Biochemist: The target is a PilT protein domain protein from Arcanobacterium haemolyticum: MIYLDTSAAAKLFLPESGTERVKGYLRSGETIVSSTLLRTELIRTLVRSLDSVVEHTLIPDYVDALLPAITLISVSDPILSQSEGILGHSKTLDALHIATALSVNSSGDPVKILTFDKNFAACAKRCGFDVLET

The starting design is an 80-residue minibinder: MLELFLIQLPPDEDGRPSFVFVDVPEDEAEEVFERRAEEAFRRGIEAVYVLVKDADTGRPHGVGVARRDPRFSRFRLPRR

Structure prediction before any mutation:
Amino acid sequence: MIYLDTSAAAKLFLPESGTERVKGYLRSGETIVSSTLLRTELIRTLVRSLDSVVEHTLIPDYVDALLPAITLISVSDPILSQSEGILGHSKTLDALHIATALSVNSSGDPVKILTFDKNFAACAKRCGFDVLET
Amino acid sequence: MLELFLIQLPPDEDGRPSFVFVDVPEDEAEEVFERRAEEAFRRGIEAVYVLVKDADTGRPHGVGVARRDPRFSRFRLPRR
């Protein structure tokens, strides 16, 4: 199971380095999972990163084309509570993503983190997650 | 050249989404998308989404969806 954060998802839309790594992981055949927070975060990232009116008209359709291929986990009360207990320095959104990853993690299909955000990667490693090479 | 990022969605009980990346000339993009979608429908895929990028710049260039009923299919390459 691969947990996809916003920094990794954005590689599919933006002219950034690392796109080929993300494509490779998508073709692995593993289930792609994330939080419902991903939709809002991804839209906000694209709005910030794209500067033309024409590109902005594509943003909702782009996000809505990708998200059906991702298993999105709602931010439930148990996930909120678990995020409050994440030790160490982390932003609230990072703790919520970690708590979401913990909620679906299992010995039979362990979660691997796909991210280009160094702070999120470090947080995930401290919580015992395998972080995929990028 | 354009890059088509095809997202192929089977019915829920039949499997997991699959992903295809192909570079095509701009004037062939819609035809290639439609042909690839028809091939996917023959394999039991329910819907095919496409994200289109300019292959040279990596910037967004278009979007589409294909369904078996073409009245619910769209392919859009807005002007730059």
């Amino acid at each position: 199971m691969i947990y996809l954060d916003t920094s990794a998802a954005a590689k599919l839309f933006l002219p950034e380095s690392g796109t080929e790594r993300v494509k490779g992981y998508l073709r692995s055949g593993e289930t792609i999972v994330s939080s419902t927070l991903l939709r809002t975060e991804l839209i906000r990232t694209l709005v910030r990163s794209l500067d033309s009116v024409v590109e902005h008209t594509l943003i909702p359709d782009y996000v809505d084309a990708l998200l059906p291929a991702i298993t999105l986990i709602s931010v439930s009360d148990p996930i909120l509570s678990q995020s409050e207990g994440i030790l160490g320095h982390s932003k609230t959104l990072d703790a919520l993503h970690i708590a979401t990853a913990l909620s679906v993690n299992s010995s039979g299909d362990p979660v691997k983190i796909l991210t280009f955000d160094k702070n999120f990667a470090a947080c995930a490693k401290r919580c015992g997650f395998d972080v995929l090479e990028t | 050249m354009l890059e088509l990022f095809l997202i192929q969605l089977p019915p829920d009980e039949d499997g997991r989404p699959s992903f295809v990346f192909v570079d095509v000339p701009e004037d062939e993009a819609e035809e290639v998308f439609e042909r690839r979608a028809e091939e996917a429908f023959r394999r039991g895929i329910e819907a095919v989404y496409v994200l289109v990028k300019d292959a040279d710049t990596g910037r967004p260039h278009g979007v589409g969806v294909a369904r078996r009923d073409p009245r619910f299919s769209r392919f859009r390459l807005p002007r730059r």

How does it sit?

Structural biologist: It lays a sheet across the target's helices. Binder Phe5, Ile7, Leu9 and Phe19 cover a nonpolar patch formed by target Leu12, Leu26, Leu66, Pro68 and Ala69, while binder Leu51 meets target Phe13, Tyr62 and Ala65. Salt bridges include one from binder Glu3 to target Lys23. Every structure and binding outcome here is computed rather than measured.

Biochemist: What is the net effect of leucine 9 to isoleucine with leucine 51 to isoleucine?

Structural biologist: A predicted gain in binding. Binder Ile9 keeps target Pro68 and Ala69, and Ile51 keeps target Phe13, Tyr62 and Ala65, though binder Lys53 leaves Phe13. Isoleucine's branching near the backbone suits strands, which may help, but neither replacement can be credited alone. This becomes the best design so far.

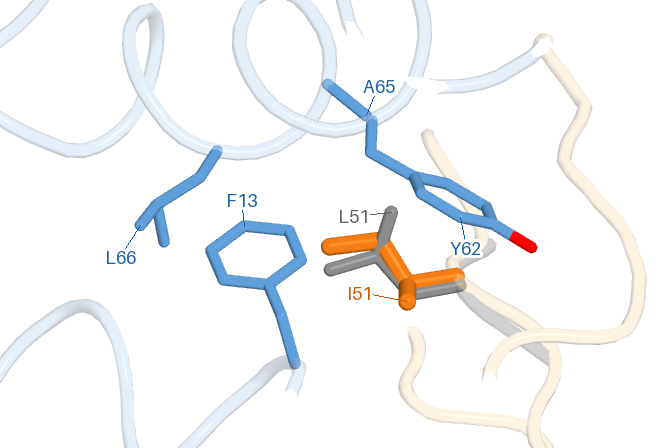
Leucine 51 to isoleucine near target Phe13, Tyr62, Ala65 and Leu66, with the old side chain gray, the new one orange and target residues blue. In every panel, a dashed line is a polar contact in that particular model; the text follows the consensus of the predictions, so the two can differ.

Biochemist: How does arginine 16 to serine affect affinity?

Structural biologist: It has no discernible predicted effect. The binder's loop arginine hydrogen-bonds to the backbone of target Gly29, whereas the short serine finds no lasting partner. That bond seems dispensable, and the best design so far stands.

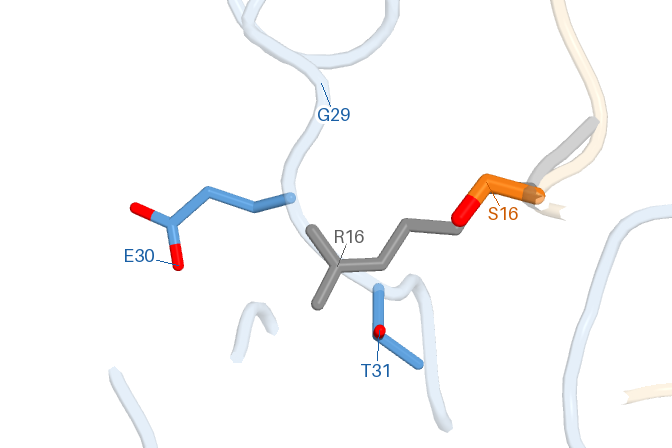
Arginine 16 to serine near target Gly29, Glu30 and Thr31.

Biochemist: How would you categorise phenylalanine 19 to tyrosine?

Structural biologist: As affinity-neutral in the prediction. Either ring rests on target Leu26 and Ala69, so the hydroxyl appears tolerated, although binder Phe5 loses target Leu66. Phe19 stays.

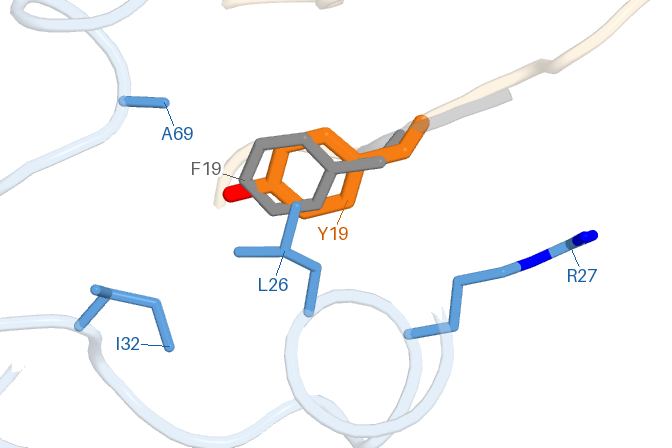
Phenylalanine 19 to tyrosine near target Leu26, Arg27, Ile32 and Ala69.

Biochemist: With tyrosine 49 to phenylalanine and arginine 76 to glutamine, is the complex more or less stable?

Structural biologist: About equally stable, as modelled. Binder residue 49 lies against target Ala65 and Pro68 with or without its hydroxyl. Gln76 gives up the salt bridge to target Asp61 and only grazes it and Leu58, suggesting that the charge pair is optional. Neither replacement is kept.

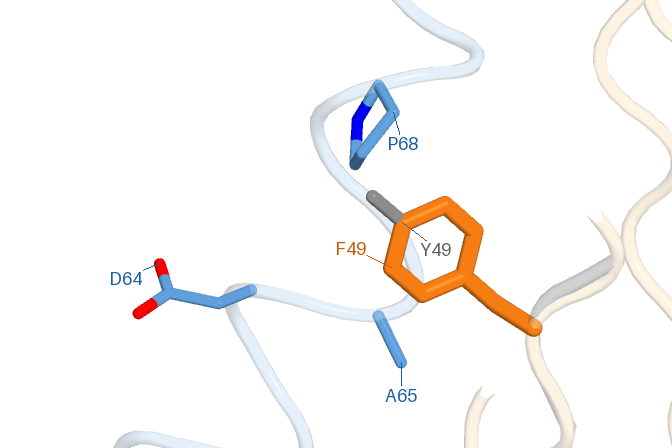
Tyrosine 49 to phenylalanine near target Asp64, Ala65 and Pro68.

Biochemist: How does the candidate with arginine 79 to proline bind, compared with the best design so far?

Structural biologist: More tightly, the prediction says. Neither residue makes steady contact with the target. Elsewhere, binder Arg59 gains target Pro15, while binder Ile51 and His61 lose contacts with target Tyr62. These shifts don't explain the gain, though proline might stiffen the binder's tail. Pro79 joins the two isoleucines in the best design so far.

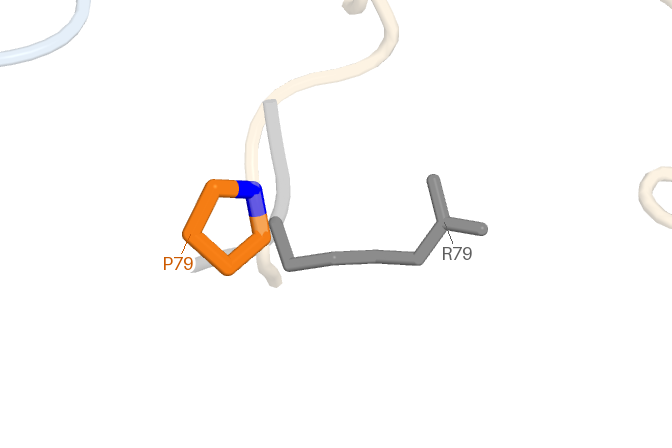
Arginine 79 to proline, with no target residue close enough to draw.

Biochemist: What does isoleucine 51 to glycine do to binding overall?

Structural biologist: It brings a large predicted loss. The binder's isoleucine fits against target Phe13 and Ala65, while glycine merely brushes Tyr62. Binder Phe5 and Ile7 also lose target Leu66. Removing the side chain probably leaves a hollow in the nonpolar interface and may loosen the strand. Ile51 stays.

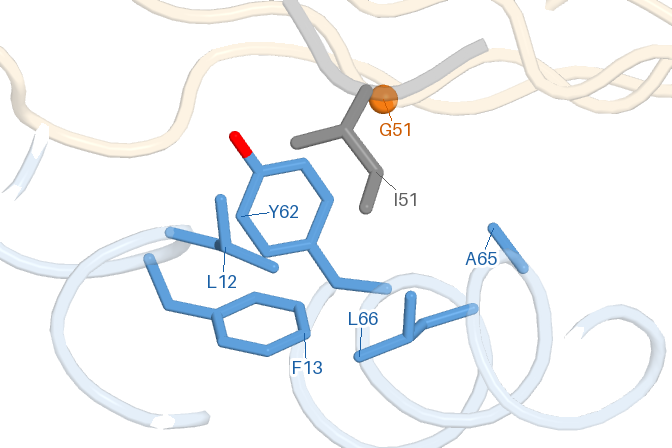
Isoleucine 51 to glycine near target Leu12, Phe13, Tyr62, Ala65 and Leu66.

Biochemist: How do isoleucine 9 to methionine and phenylalanine 19 to glutamate together affect affinity?

Structural biologist: Predicted affinity falls sharply. Binder Met9 keeps target Pro68 but loses Ala69, and Glu19 hardly reaches target Leu26 and Ala69, which the ring covered. A charge beside nonpolar surface is a plausible cause, but methionine may share the blame. Both are dropped.

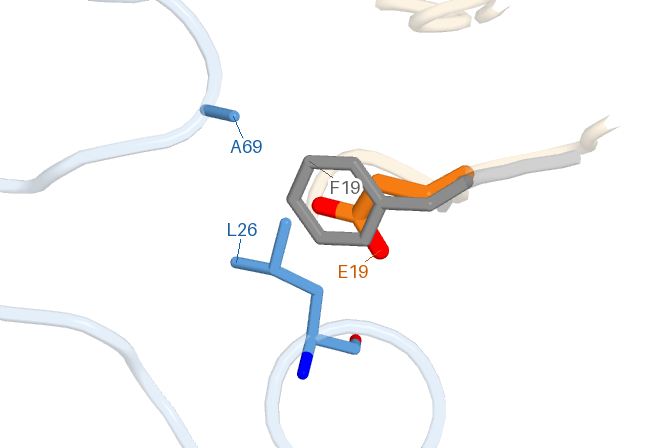
Phenylalanine 19 to glutamate near target Leu26 and Ala69.

Biochemist: Which category does proline 78 to leucine fall into?

Structural biologist: Affinity-neutral, by prediction. Leucine keeps the binder loop's contacts with target Val54 and Leu58 and adds Glu55. Binder Ile51 regains target Tyr62, but binder Phe5 loses target Leu26 and Leu66, so the shifts may cancel. Pro78 remains.

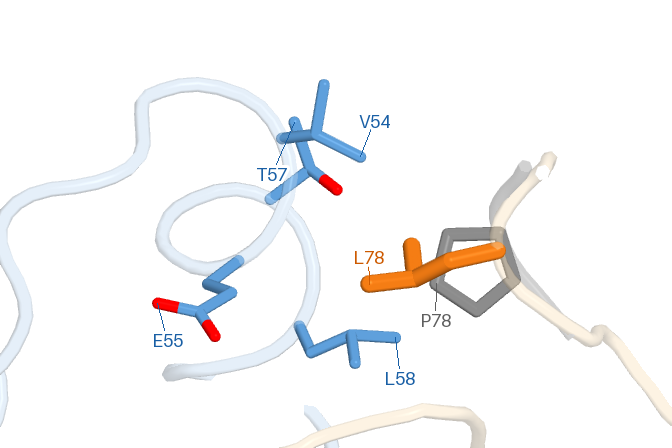
Proline 78 to leucine near target Val54, Glu55, Thr57 and Leu58.

Biochemist: If phenylalanine 5 to methionine accompanies proline 78 to leucine, is the complex more or less stable?

Structural biologist: Its computed stability is about the same. Binder Phe5 spans target Leu12, Leu26 and Leu66, while Met5 holds only Leu12. Leu78 sits as before. Since that replacement was neutral alone, flexible, nonpolar methionine seems an adequate substitute here. Neither is carried forward.

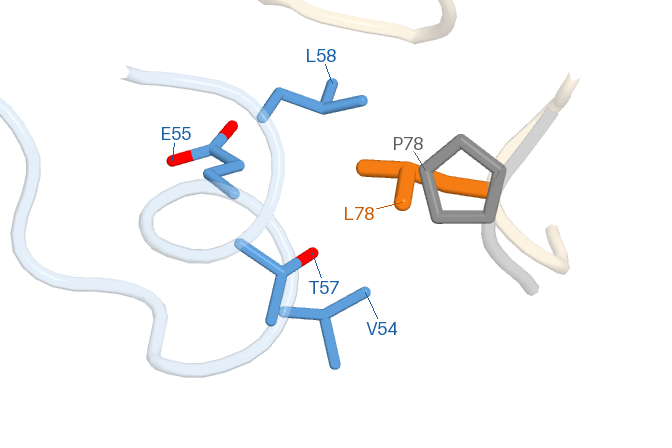
Proline 78 to leucine, in the candidate with Met5, near target Val54, Glu55, Thr57 and Leu58.

Biochemist: How does arginine 16 to lysine with proline 60 to leucine compare?

Structural biologist: It is expected to bind much like the best design so far. Binder Lys16 keeps the hydrogen bond to target Gly29 but loses one to Thr31. Leu60 retains proline's contacts with target Leu50 and Tyr62 and adds Phe13. The extra nonpolar reach brings no evident benefit in this pairing, and both are set aside.

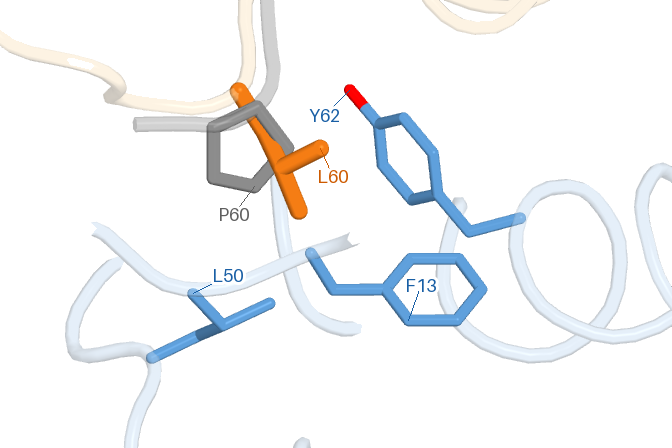
Proline 60 to leucine near target Phe13, Leu50 and Tyr62.

Biochemist: What is the net effect of histidine 61 to arginine?

Structural biologist: None is predicted. The binder's histidine only skims target Tyr62, and arginine skims Tyr62 and Leu58. Neither side chain engages firmly, which may explain the tolerance. His61 stays.

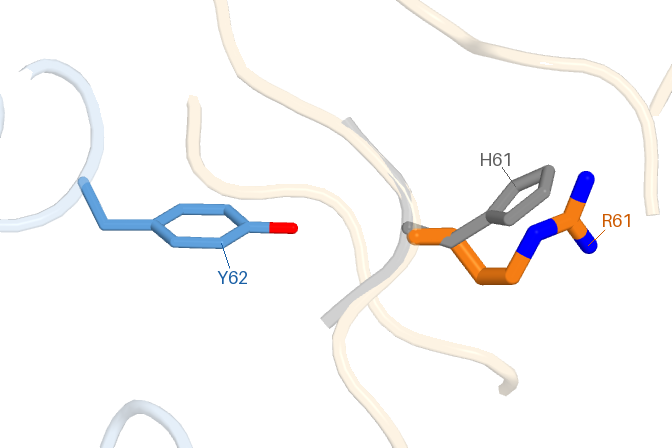
Histidine 61 to arginine near target Tyr62.

Biochemist: What happens to affinity with glutamate 3 to tryptophan and isoleucine 51 to tyrosine?

Structural biologist: It drops steeply in the prediction. Binder Trp3 leans on target Lys23 but cannot form glutamate's salt bridge. Tyr51 keeps target Phe13 and loses Ala65, and binder Gly62 loses its backbone hydrogen bond to target Tyr62. The ring may be too bulky for isoleucine's place, though the lost charge pair could also matter. Neither is kept.

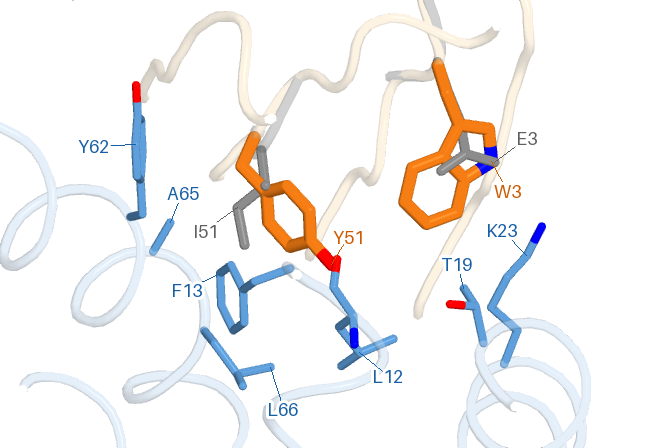
Isoleucine 51 to tyrosine and glutamate 3 to tryptophan near target Phe13, Lys23, Tyr62 and Ala65.

Biochemist: How would you classify lysine 53 to leucine?

Structural biologist: As neutral for predicted affinity. The binder's lysine hovers around target Phe13 and its neighbours, while leucine settles onto that ring. Binder Arg59 loses target Pro15 and binder Gly62 its bond to target Tyr62, perhaps offsetting the new packing. Lys53 remains.

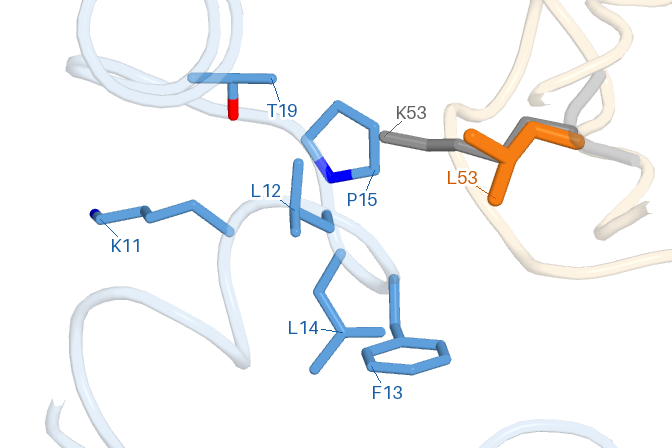
Lysine 53 to leucine near target Lys11, Leu12, Phe13 and Thr19.

Biochemist: Would aspartate 69 to glutamate make the complex more or less stable?

Structural biologist: It is modelled as equally stable. This binder loop position has no steady contact with the target either way, and the charge is conserved. Asp69 stays.

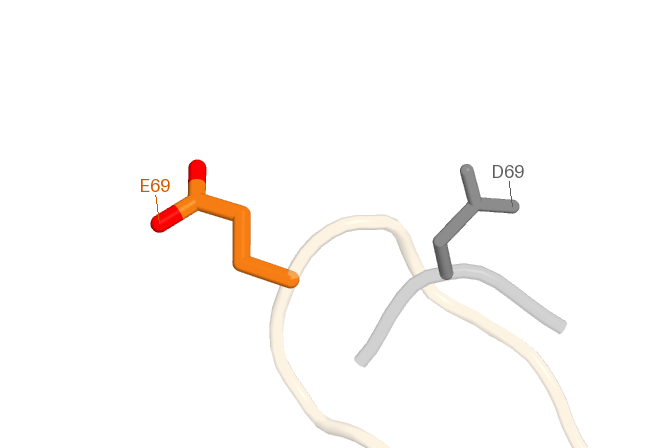
Aspartate 69 to glutamate, with the old binder laid onto the new pose and no target residue close enough to draw.

Biochemist: How does the candidate with arginine 16 to tyrosine and phenylalanine 21 to leucine bind?

Structural biologist: More weakly than the best design so far, by prediction. Binder Tyr16 loses the hydrogen bonds to target Gly29 and Thr31. Leu21 keeps target Lys23 but loses Arg27, which binder Phe19 picks up. Since Ser16 was tolerated, I suspect the missing ring, which can lie along those long basic side chains, but tyrosine's bulk is not ruled out. Both are dropped.

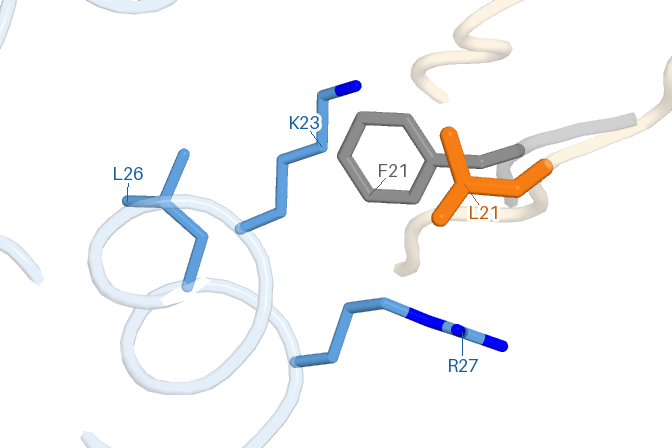
Phenylalanine 21 to leucine near target Lys23, Leu26 and Arg27.

Biochemist: What is the net result of phenylalanine 5 to leucine with proline 60 to glycine?

Structural biologist: A predicted loss of binding. Binder Leu5 holds only target Leu12. Gly60 trades packing against target Leu50 and Tyr62 for backbone hydrogen bonds with Phe13 and Tyr62. Met5 lost the same contacts without penalty, so a looser, less well packed loop may be responsible, although neither replacement is isolated. Phe5 and Pro60 stay.

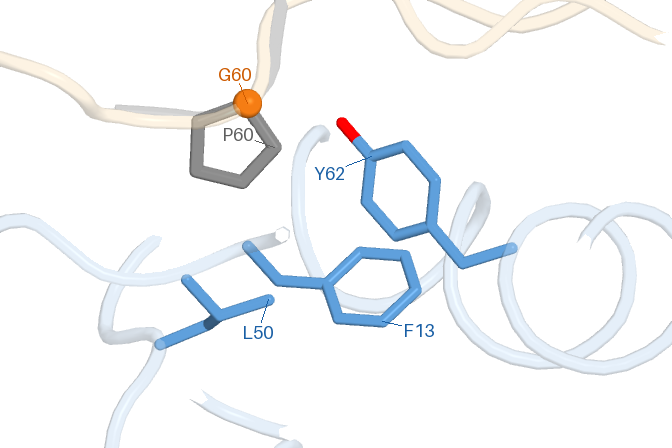
Proline 60 to glycine near target Phe13, Leu50 and Tyr62.

Biochemist: How do glutamate 3 to lysine and phenylalanine 5 to tyrosine affect affinity?

Structural biologist: Computed affinity decreases greatly. Binder Lys3 loses the salt bridge to target Lys23 and carries a like charge. Tyr5 leaves target Leu26 and Leu66 and scarcely meets Leu12, while binder Ile7 also loses Leu66. Charge repulsion, a hydroxyl among leucines, or both could be the cause. Neither is kept.

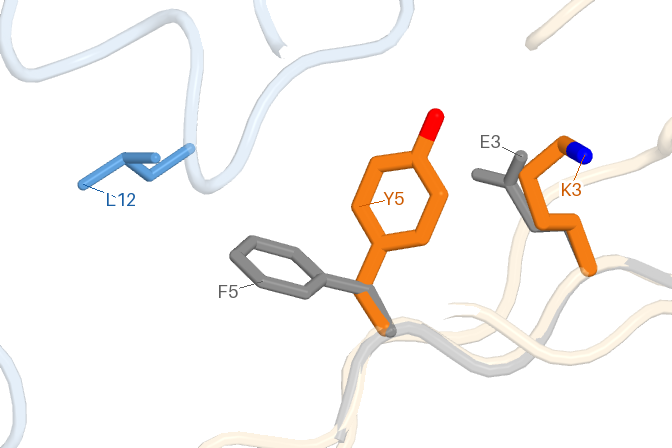
Phenylalanine 5 to tyrosine and glutamate 3 to lysine, with target Leu12 drawn and the old binder laid onto the new pose.

Biochemist: And how would you categorise arginine 16 to glutamate?

Structural biologist: As affinity-neutral in the model. The binder's glutamate loses target Gly29 but still hydrogen-bonds to Thr31 and rests against it. Charge appears unimportant here, and Arg16 stays.

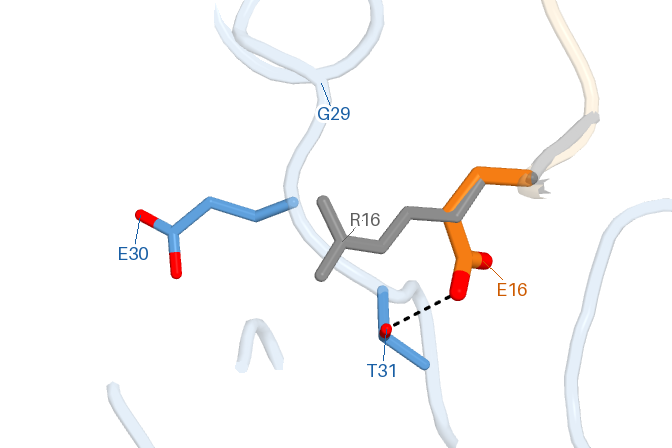
Arginine 16 to glutamate near target Gly29, Glu30 and Thr31.

Biochemist: Which design comes out best overall?

Structural biologist: The one combining leucine 9 to isoleucine, leucine 51 to isoleucine and arginine 79 to proline. It is predicted to bind far better than the start, with a confidently modelled interface: MLELFLIQIPPDEDGRPSFVFVDVPEDEAEEVFERRAEEAFRRGIEAVYVIVKDADTGRPHGVGVARRDPRFSRFRLPPR

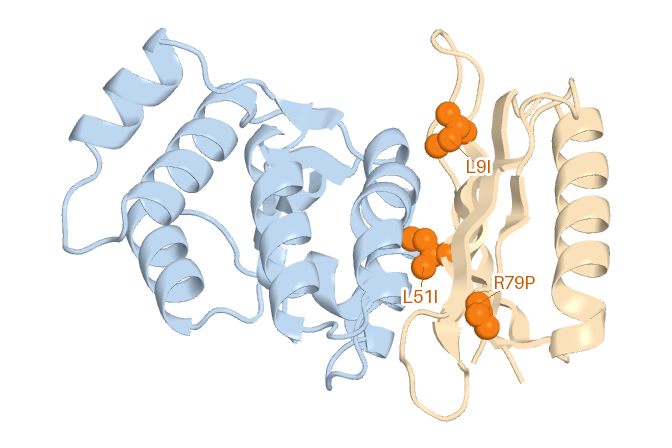
The whole final complex, with the target pale blue, the binder pale orange and side chains that differ from the start as orange spheres.

Biochemist: So what does this target want from a binder?

Structural biologist: The predictions favor a sheet with well-fitted nonpolar side chains. The clearest case is binder position 51, where isoleucine meets target Phe13 and Ala65. Around it, they favor phenylalanine or methionine at 5 by target Leu12, isoleucine at 9 on Pro68 and Ala69, and an aromatic ring at 19 over Leu26 and Ala69. Binder Ile7, Tyr49, Val63 and Pro78 extend that surface, and Pro79 helps without steady contact.

Paired replacements suggest, less firmly, keeping binder Glu3 opposite target Lys23, Phe21 along Lys23 and Arg27, and proline or leucine at 60 against Leu50 and Tyr62. Binder positions 16, 53, 61, 76 and 78 tolerate some variation, and added contacts there bring no predicted gain.

The predictions argue most directly against glycine at binder position 51. With the caveat that each came with another replacement, they also disfavor tyrosine at 5 or 51, glutamate at 19, glycine at 60, and giving up the negative charge at 3.